Antibody Fv design against a Mycolicibacterium DUF4333 protein

The site on this DUF4333 domain-containing protein, from an unclassified Mycolicibacterium, poses a mixed chemical problem. A helix and neighboring strands present a largely nonpolar patch, while the loops beside it carry acidic side chains. A binder must cover the first without leaving the second buried and unpaired.

Target sequence: MAGCTVSVGGRVGAPAEIAPDVPHVPRAGLEKSIKEDLSAKAGVELKSVTCDGLLKGTVGATQRCVATGADGVSYGITVRTKSVTGTHVKFDITVDDEPIK

Starting Fv: VH: EVQLVESGGGLVQPGGSLRLSCAASGFDDEIFYMHWVRQSPGKGLEWVARINMDTYATRYADSVKGRFTISADTSKNTAYLQMNSLRAEDTAIYYCSRRAIFIVPGNYYWGQGTLVTVSS VL: DIQMTQSPILLSASVGDRVTITCRASQDISNFLAWYQQRTNGSPRLLIYSASILDSGVPSRFSGSRSGTDFTLTISSLQPEDEADYYCQQSSGYPYTFGAGTKVEIK

Computed backbone of the complex, before any changes:
Amino acid sequence: MAGCTVSVGGRVGAPAEIAPDVPHVPRAGLEKSIKEDLSAKAGVELKSVTCDGLLKGTVGATQRCVATGADGVSYGITVRTKSVTGTHVKFDITVDDEPIK
Amino acid sequence: EVQLVESGGGLVQPGGSLRLSCAASGFDDEIFYMHWVRQSPGKGLEWVARINMDTYATRYADSVKGRFTISADTSKNTAYLQMNSLRAEDTAIYYCSRRAIFIVPGNYYWGQGTLVTVSS
Amino acid sequence: DIQMTQSPILLSASVGDRVTITCRASQDISNFLAWYQQRTNGSPRLLIYSASILDSGVPSRFSGSRSGTDFTLTISSLQPEDEADYYCQQSSGYPYTFGAGTKVEIK
Repeated sequence: MAGCTVSVGGRVGAPAEIAPDVPHVPRAGLEKSIKEDLSAKAGVELKSVTCDGLLKGTVGATQRCVATGADGVSYGITVRTKSVTGTHVKFDITVDDEPIK
Repeated sequence: EVQLVESGGGLVQPGGSLRLSCAASGFDDEIFYMHWVRQSPGKGLEWVARINMDTYATRYADSVKGRFTISADTSKNTAYLQMNSLRAEDTAIYYCSRRAIFIVPGNYYWGQGTLVTVSS
Repeated sequence: DIQMTQSPILLSASVGDRVTITCRASQDISNFLAWYQQRTNGSPRLLIYSASILDSGVPSRFSGSRSGTDFTLTISSLQPEDEADYYCQQSSGYPYTFGAGTKVEIK
């Protein structure tokens, strides 16, 4: 019987299957944190932030995301793990210099 | 109230140099772009240069590459345009301009302009 | 470089008239188009960004539209204070480029 019920097969970076002692920022939390931080720093309200997956809690690990402004223009984003303290992951956000066309 | 104030324009001979400044005040955003745009009777409005004030990545019009340098001092909320090897065709009113990130690029805020005259 | 062909160069109209200014881009620029107003002895002022979005504080008689590579600025009822030069600008590719301008005069 090949009835495997593990549901992680469609998720990039299947973060729920990483060893439990490896901290990370789940995709949804990462998207929310980026949206709030960048909206405040840019002085504009972002429409959405969509990440390709989680951010690993390993210094130097990266994740790609897309931020979309209210006028519908999108910018690529790279997030990089800066430091990890216990289960708390700090990260840097770098916005691509050019919008996505 | 937001304000952009250019300074440093003047009369200079061909081959000379000038440094323009653009002082910003009243803005509260931390990630933004600063541009220089010039206007002359012969060529109209011309985009000159841009700096990303977060990453300091720069872009230049071909007509000024190698002669002009855009830079910034974020502690002073000021952008600069160092203009070297000036030519008669560089004569123009130079405007600084500012825009936020996460919006379609453009020149959203403009200063009053500063005149640069390159003449023998 | 992306050329922005703006027409007409000169437009003379009466107060209350509907005024239309056109820019054509030499290639696809999506909605990366802005419109500026410049009054005599003034600096450019943003009217429209993203082809059709009105900047804050700009009167609602101004509007922008796009059809392919053709872009239109419309003033639905011309007012005396609208006497100015008008410019389009593309920001889709470097260098950003402007139209040559349209002078709008009141008859």

All structures and changes in binding described here are predicted, and none is measured. Binder residues are marked HC (heavy chain) or LC (light chain), and unmarked residues belong to the target. Numbering runs sequentially along each chain.

At the start, CDR-H3 covers the nonpolar patch, CDR-H1 meets the helix at K41 and A42, and CDR-H2 faces D97 and E98. The light chain spans from D71 to the C-terminal K101. Each variant is built on and compared with the template, the best design so far.

Variant 1. HC I101S replaces a CDR-H3 isoleucine that rests against Y75 and V95. With this mutation, the binder is expected to bind far less tightly. It adopts a different pose, in which the serine hydrogen-bonds to the backbone of I93. A small polar side chain probably cannot supply the nonpolar contact that holds the loop in its original place.

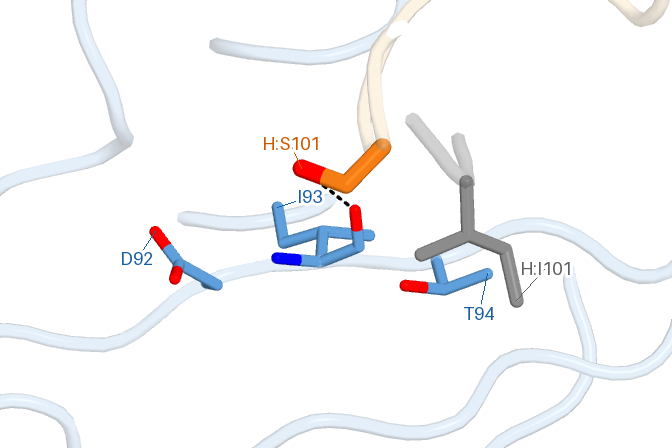
HC I101S near target D92, I93 and T94, with the template overlaid on the variant's pose, the old side chain gray, the new one orange and target residues blue. Here and below, any dashes link polar atoms that lie close in one sampled model; the discussion ignores those that don't recur across predictions.

Variant 2. HC N52H and HC R59N alter two CDR-H2 residues, an asparagine hydrogen-bonded to D97 and an arginine salt-bridged to E98. In the prediction, the pair seems strongly unfavorable to binding. No reliable pose emerges, so new contacts cannot be assigned. Disrupted pairing with the acidic loop is a plausible cause, though the two mutations cannot be separated.

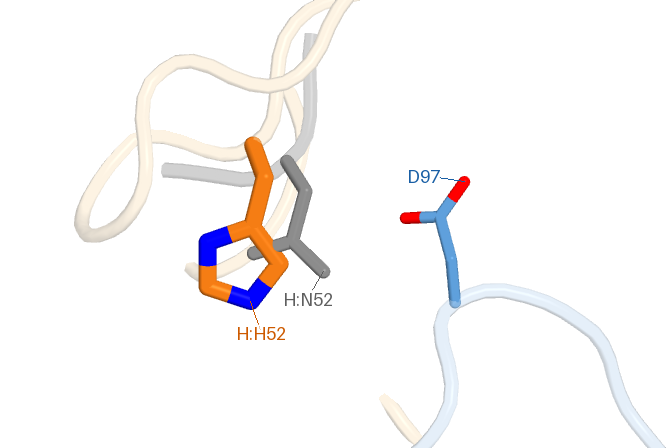
HC N52H beside target D97, with the variant overlaid on the template's pose.

Variant 3. HC D29V and HC I31A change CDR-H1, where the aspartate touches A42 and the isoleucine lies against K41, sharing a backbone hydrogen bond with it. Together they are predicted to be highly detrimental to binding. The binder cannot be placed with confidence. Losing a charge and trimming a bulky side chain may unsettle the loop against the helix.

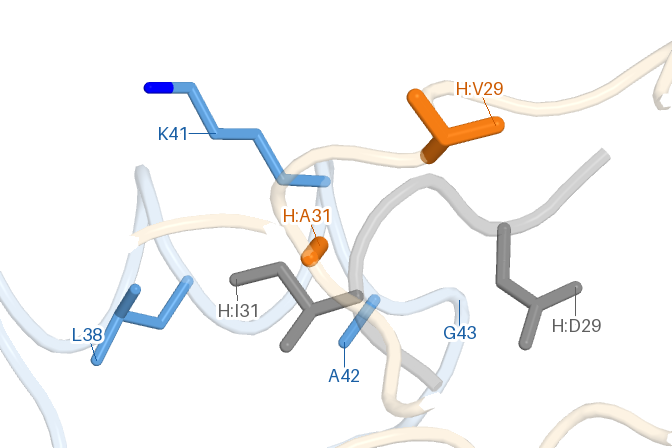
HC D29V and HC I31A with target L38, K41, A42 and G43.

Variant 4. HC N52H and HC R59H put histidine at both the position that hydrogen-bonds to D97 and the one that salt-bridges to E98. The computed outcome is a greatly destabilized complex. HC H52 only grazes V95 and D97, and HC H59 scarcely reaches E98. Histidine is bulkier than asparagine, shorter than arginine and mostly uncharged, so it probably substitutes poorly for either.

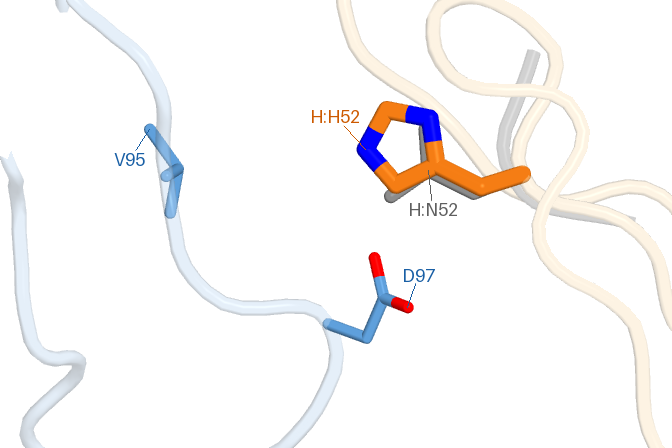
HC N52H with target V95 and D97.

Variant 5. HC R99E reverses a charge at the base of CDR-H3, where the arginine only brushes Y75. On its own, this mutation is predicted to make the binder hold far less tightly than the template does. No dependable pose is found, and the faint original contact does not explain the loss. The arginine may support the loop's shape, or an added acid may be repelled by this acidic site.

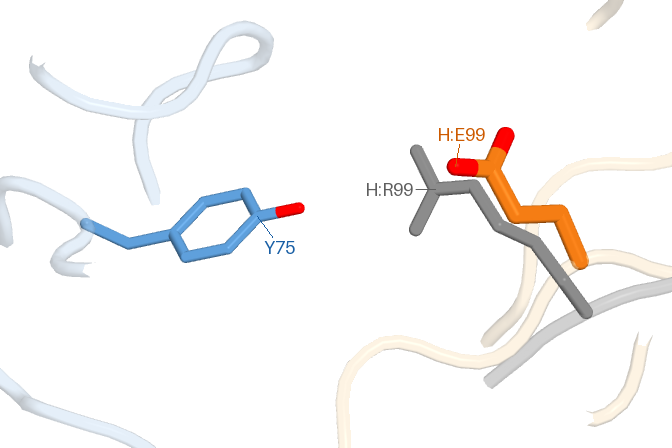
HC R99E near target Y75, with the variant overlaid on the template's pose.

Variant 6. HC I31F enlarges the residue lying against K41, and HC I101S shrinks the one against Y75 and V95. For this variant, the modelled interface binds far worse. The pose changes, bringing the phenylalanine onto T78, R80 and T94 and the serine onto T94. HC I101S alone also displaces the binder, so it may account for this result without any penalty from the phenylalanine.

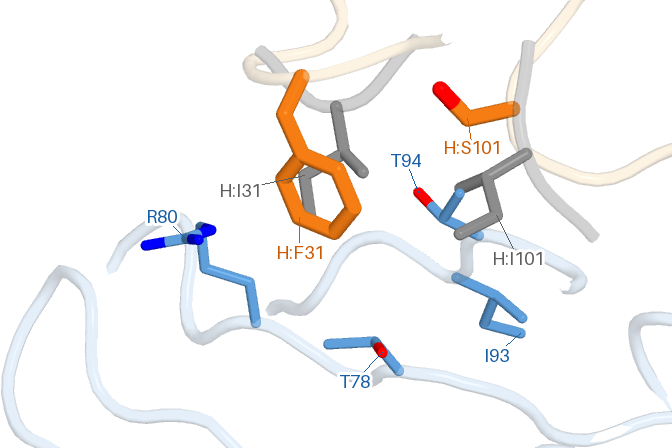
HC I31F and HC I101S with target T78, R80, I93 and T94, the template overlaid on the variant's pose.

Variant 7. LC S50Y replaces a small CDR-L2 residue that sits against D71. With tyrosine here, the binder is expected to bind less tightly. The ring finds no lasting target contact. HC V104 gains contact with D71, but LC I53 loses it and HC I101 comes off Y75, suggesting that the extra bulk shifts its neighbors.

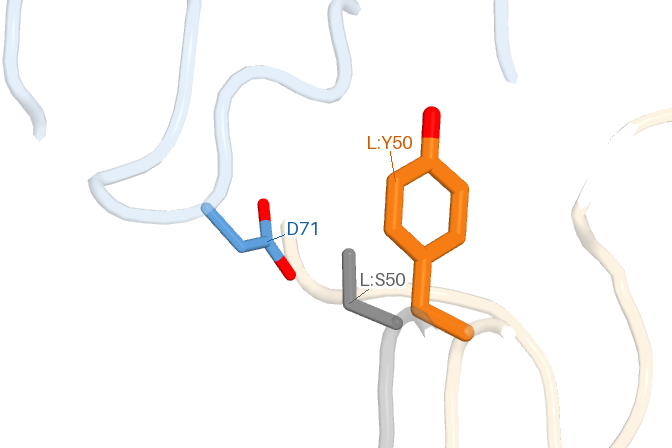
LC S50Y beside target D71.

Variant 8. LC S92Y changes a CDR-L3 serine whose backbone hydrogen-bonds to K101. Placed in the template, it appears favorable to predicted binding, and the variant becomes the new template. The backbone bond persists, and the tyrosine now also lies against K101. An aromatic ring suits the long aliphatic stem of lysine, which probably explains the gain.

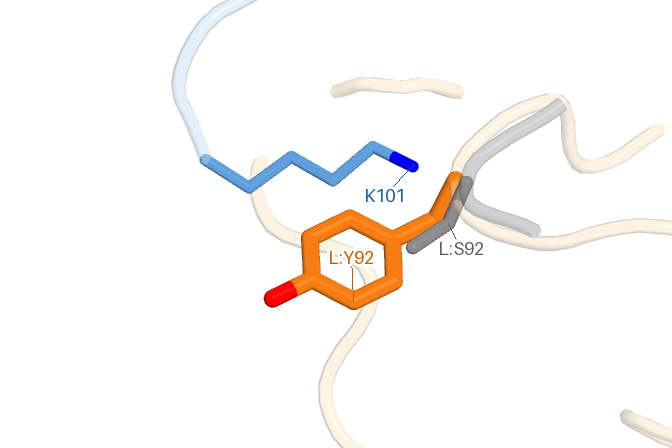
LC S92Y beside target K101.

Variant 9. HC T55N alters a CDR-H2 residue touching G3, and HC I103S alters a CDR-H3 residue whose backbone bonds to Y75. Relative to the template, the pair is predicted to be detrimental to binding. The serine keeps the backbone bond, while the asparagine only skims D97. LC S50 loses its packing against D71, and LC Y94 its hydrogen bond to E98, so the cost may be partly indirect.

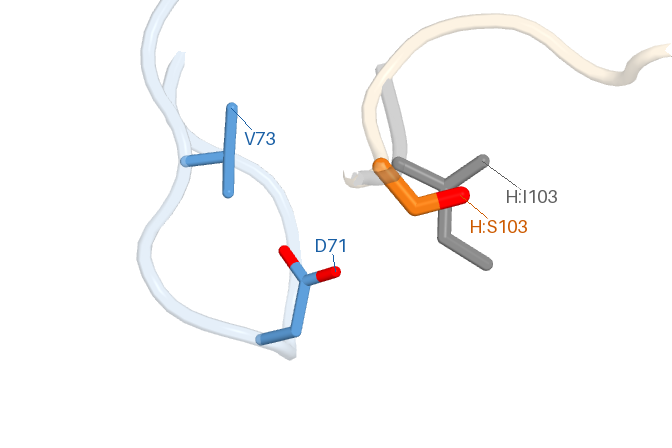
HC I103S with target D71 and V73.

Variant 10. HC A57I enlarges a CDR-H2 alanine that hardly reaches D97, and HC V104S replaces a CDR-H3 valine that touches D71 and V73 and bonds to D71 through its backbone. The computed outcome is a more stable complex, and both mutations enter the template. The isoleucine rests on D97, and the serine meets V44. HC I101 gains a backbone bond to Y75 as HC R99 loses its hydrogen bond there, HC I31 moves from K41 to A42, and LC F32 reaches K101. Filling space by D97, resettling CDR-H3, or both could be responsible.

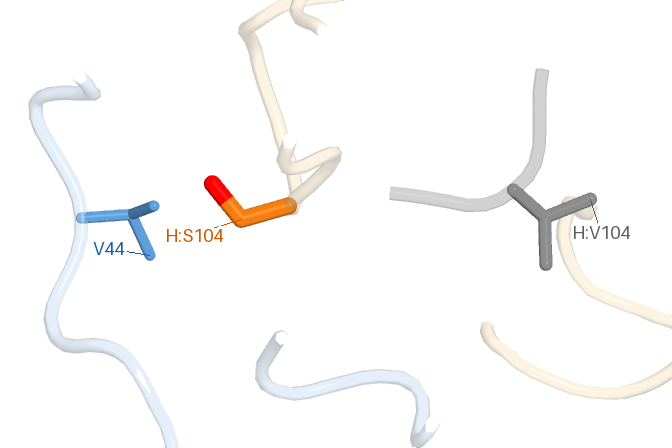
HC V104S beside target V44, with the template overlaid on the variant's pose.

Variant 11. HC D29E and HC D54E lengthen two acids, the first touching A42 and the second, in CDR-H2, hydrogen-bonded to the backbone of M1. As modelled, this variant binds less tightly than the template. HC E29 still touches A42, but HC E54 has only glancing contact with M1, A2, I93 and V95. Charge is unchanged, so the cost may lie in reach and the lost hydrogen bond.

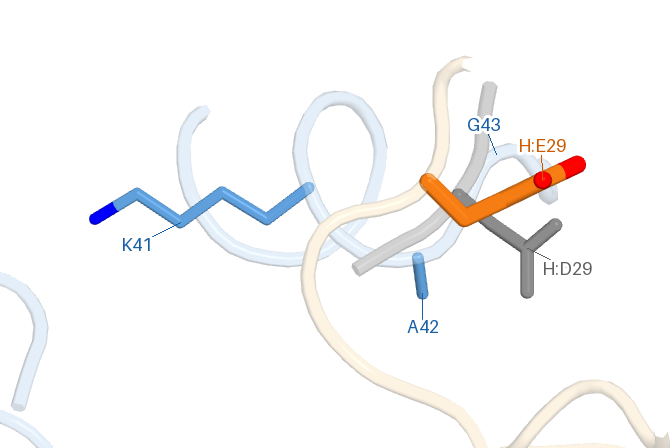
HC D29E with target K41, A42 and G43.

Variant 12. HC I101S is now made in a template where the isoleucine both lies against Y75 and bonds to it through the backbone. For this variant, predicted binding is far worse. No pose can be trusted. Serine could in principle make the same backbone bond, which points again to the value of the nonpolar side chain.

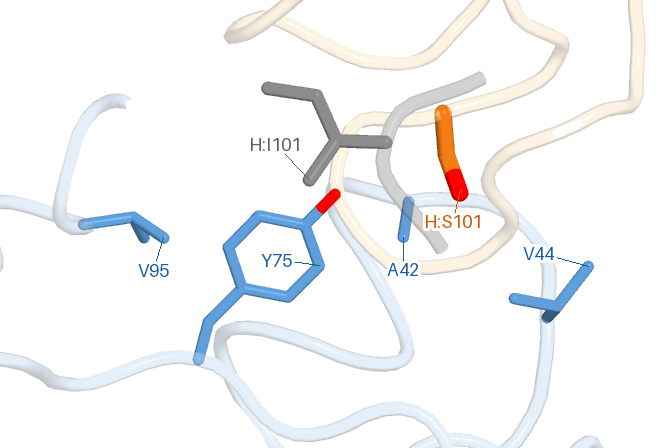
HC I101S with target A42, V44, Y75 and V95.

Variant 13. HC Y33K replaces a CDR-H1 tyrosine hydrogen-bonded to the backbone of D97, and HC S104E replaces the serine against V44. With both, the binder is expected to bind less tightly. Lysine preserves the bond to D97, but the glutamate leaves V44 and only grazes D71, and LC S50 loses its packing there. Repulsion between the acids is a possible cause, as is loss of the aromatic ring.

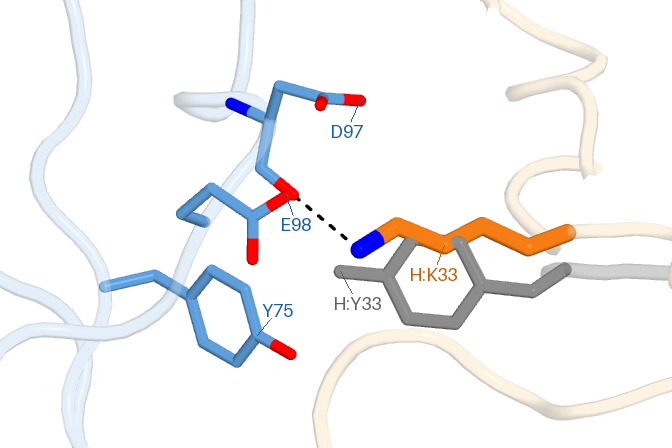
HC Y33K with target Y75, D97 and E98.

Variant 14. HC I103L changes a residue now in marginal contact with D71, and LC I53Y changes a CDR-L2 residue resting on that same aspartate. The pair seems favorable to binding in the prediction and is carried into the template. The leucine remains marginal and the tyrosine rests on D71, so the contacts do not explain the gain. The broader, more polar tyrosine may suit this loop, but neither mutation is tested alone.

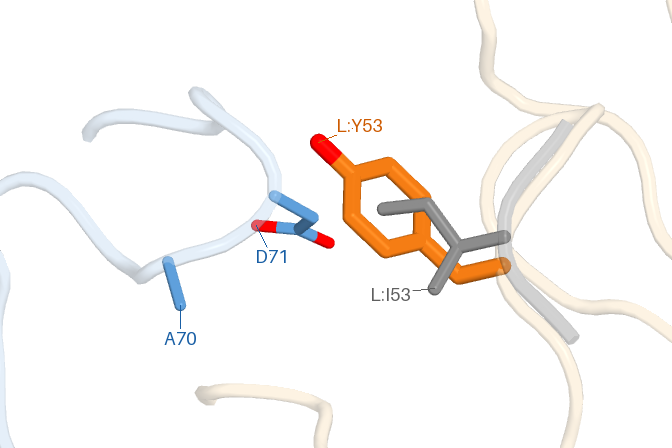
LC I53Y with target A70 and D71.

Variant 15. HC F102I replaces the CDR-H3 ring seated among L38, A42, L46, A67 and Y75. The mutation is expected to be detrimental to binding. Isoleucine keeps L38, L46 and Y75 but misses both alanines. HC I101 loses its hold on Y75, although HC L103 gains a backbone bond there and HC I31 reaches V95. The smaller, branched side chain probably underfills the pocket.

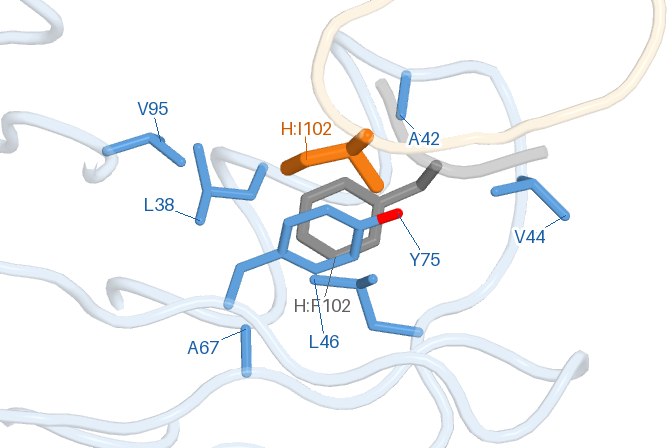
HC F102I among target L38, A42, V44, L46, A67, Y75 and V95.

Variant 16. HC E30D shortens a CDR-H1 acid joined to K41 by a hydrogen bond between backbones. The computed outcome is a complex of about the same stability, and the template is retained. The bond survives, presumably because it does not depend on side-chain length. HC I31 gains contact with K41 and HC Y33 a hydrogen bond to Y75, without evident benefit.

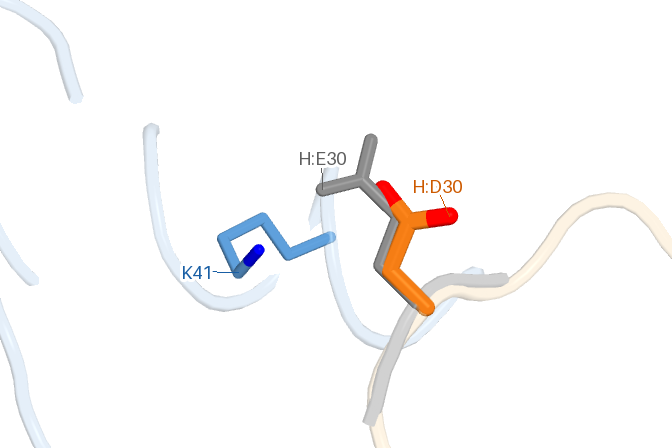
HC E30D beside target K41.

The best design is variant 14, which carries HC A57I, HC I103L, HC V104S, LC I53Y and LC S92Y. It is predicted to bind far better than the starting Fv, and its interface is modelled with confidence.

Final Fv: VH: EVQLVESGGGLVQPGGSLRLSCAASGFDDEIFYMHWVRQSPGKGLEWVARINMDTYITRYADSVKGRFTISADTSKNTAYLQMNSLRAEDTAIYYCSRRAIFLSPGNYYWGQGTLVTVSS VL: DIQMTQSPILLSASVGDRVTITCRASQDISNFLAWYQQRTNGSPRLLIYSASYLDSGVPSRFSGSRSGTDFTLTISSLQPEDEADYYCQQSYGYPYTFGAGTKVEIK

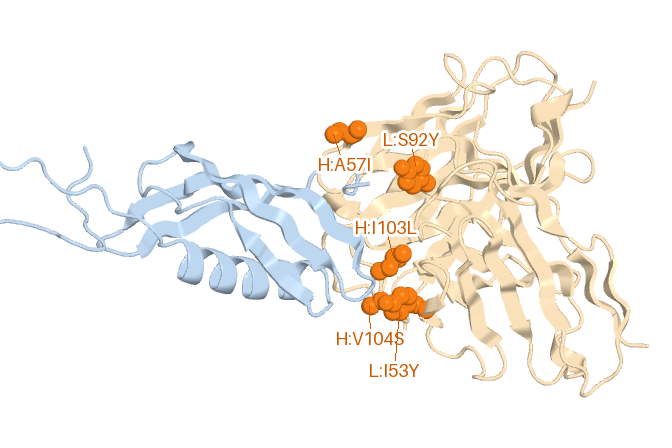
The final complex, with the target pale blue, the binder pale orange and side chains that differ from the start as orange spheres.

The predictions favor a hydrophobic center on CDR-H3, with isoleucine at HC 101 against Y75 and an aromatic ring at HC 102 between the helix and strands. Beside it, they favor polar partners for D97 and E98: salt bridges from HC R50 and HC R59, and hydrogen bonds from HC Y33, HC N52 and LC Y94. The roles of HC R50 and LC Y94 rest on modelled contacts alone.

At the rim, the predictions favor tyrosine at LC 92 against K101 and a small residue at LC 50 beside D71. Isoleucine at HC 57 with serine at HC 104, and leucine at HC 103 with tyrosine at LC 53, are supported only as pairs. HC 30 accepts either acid.

The changes to avoid are those with the largest predicted losses: serine at HC 101, charge reversal at HC 99, replacing HC N52 and HC R59 together, and combining HC D29V with HC I31A. A smaller side chain at HC 102 or a bulky one at LC 50 is also expected to weaken binding.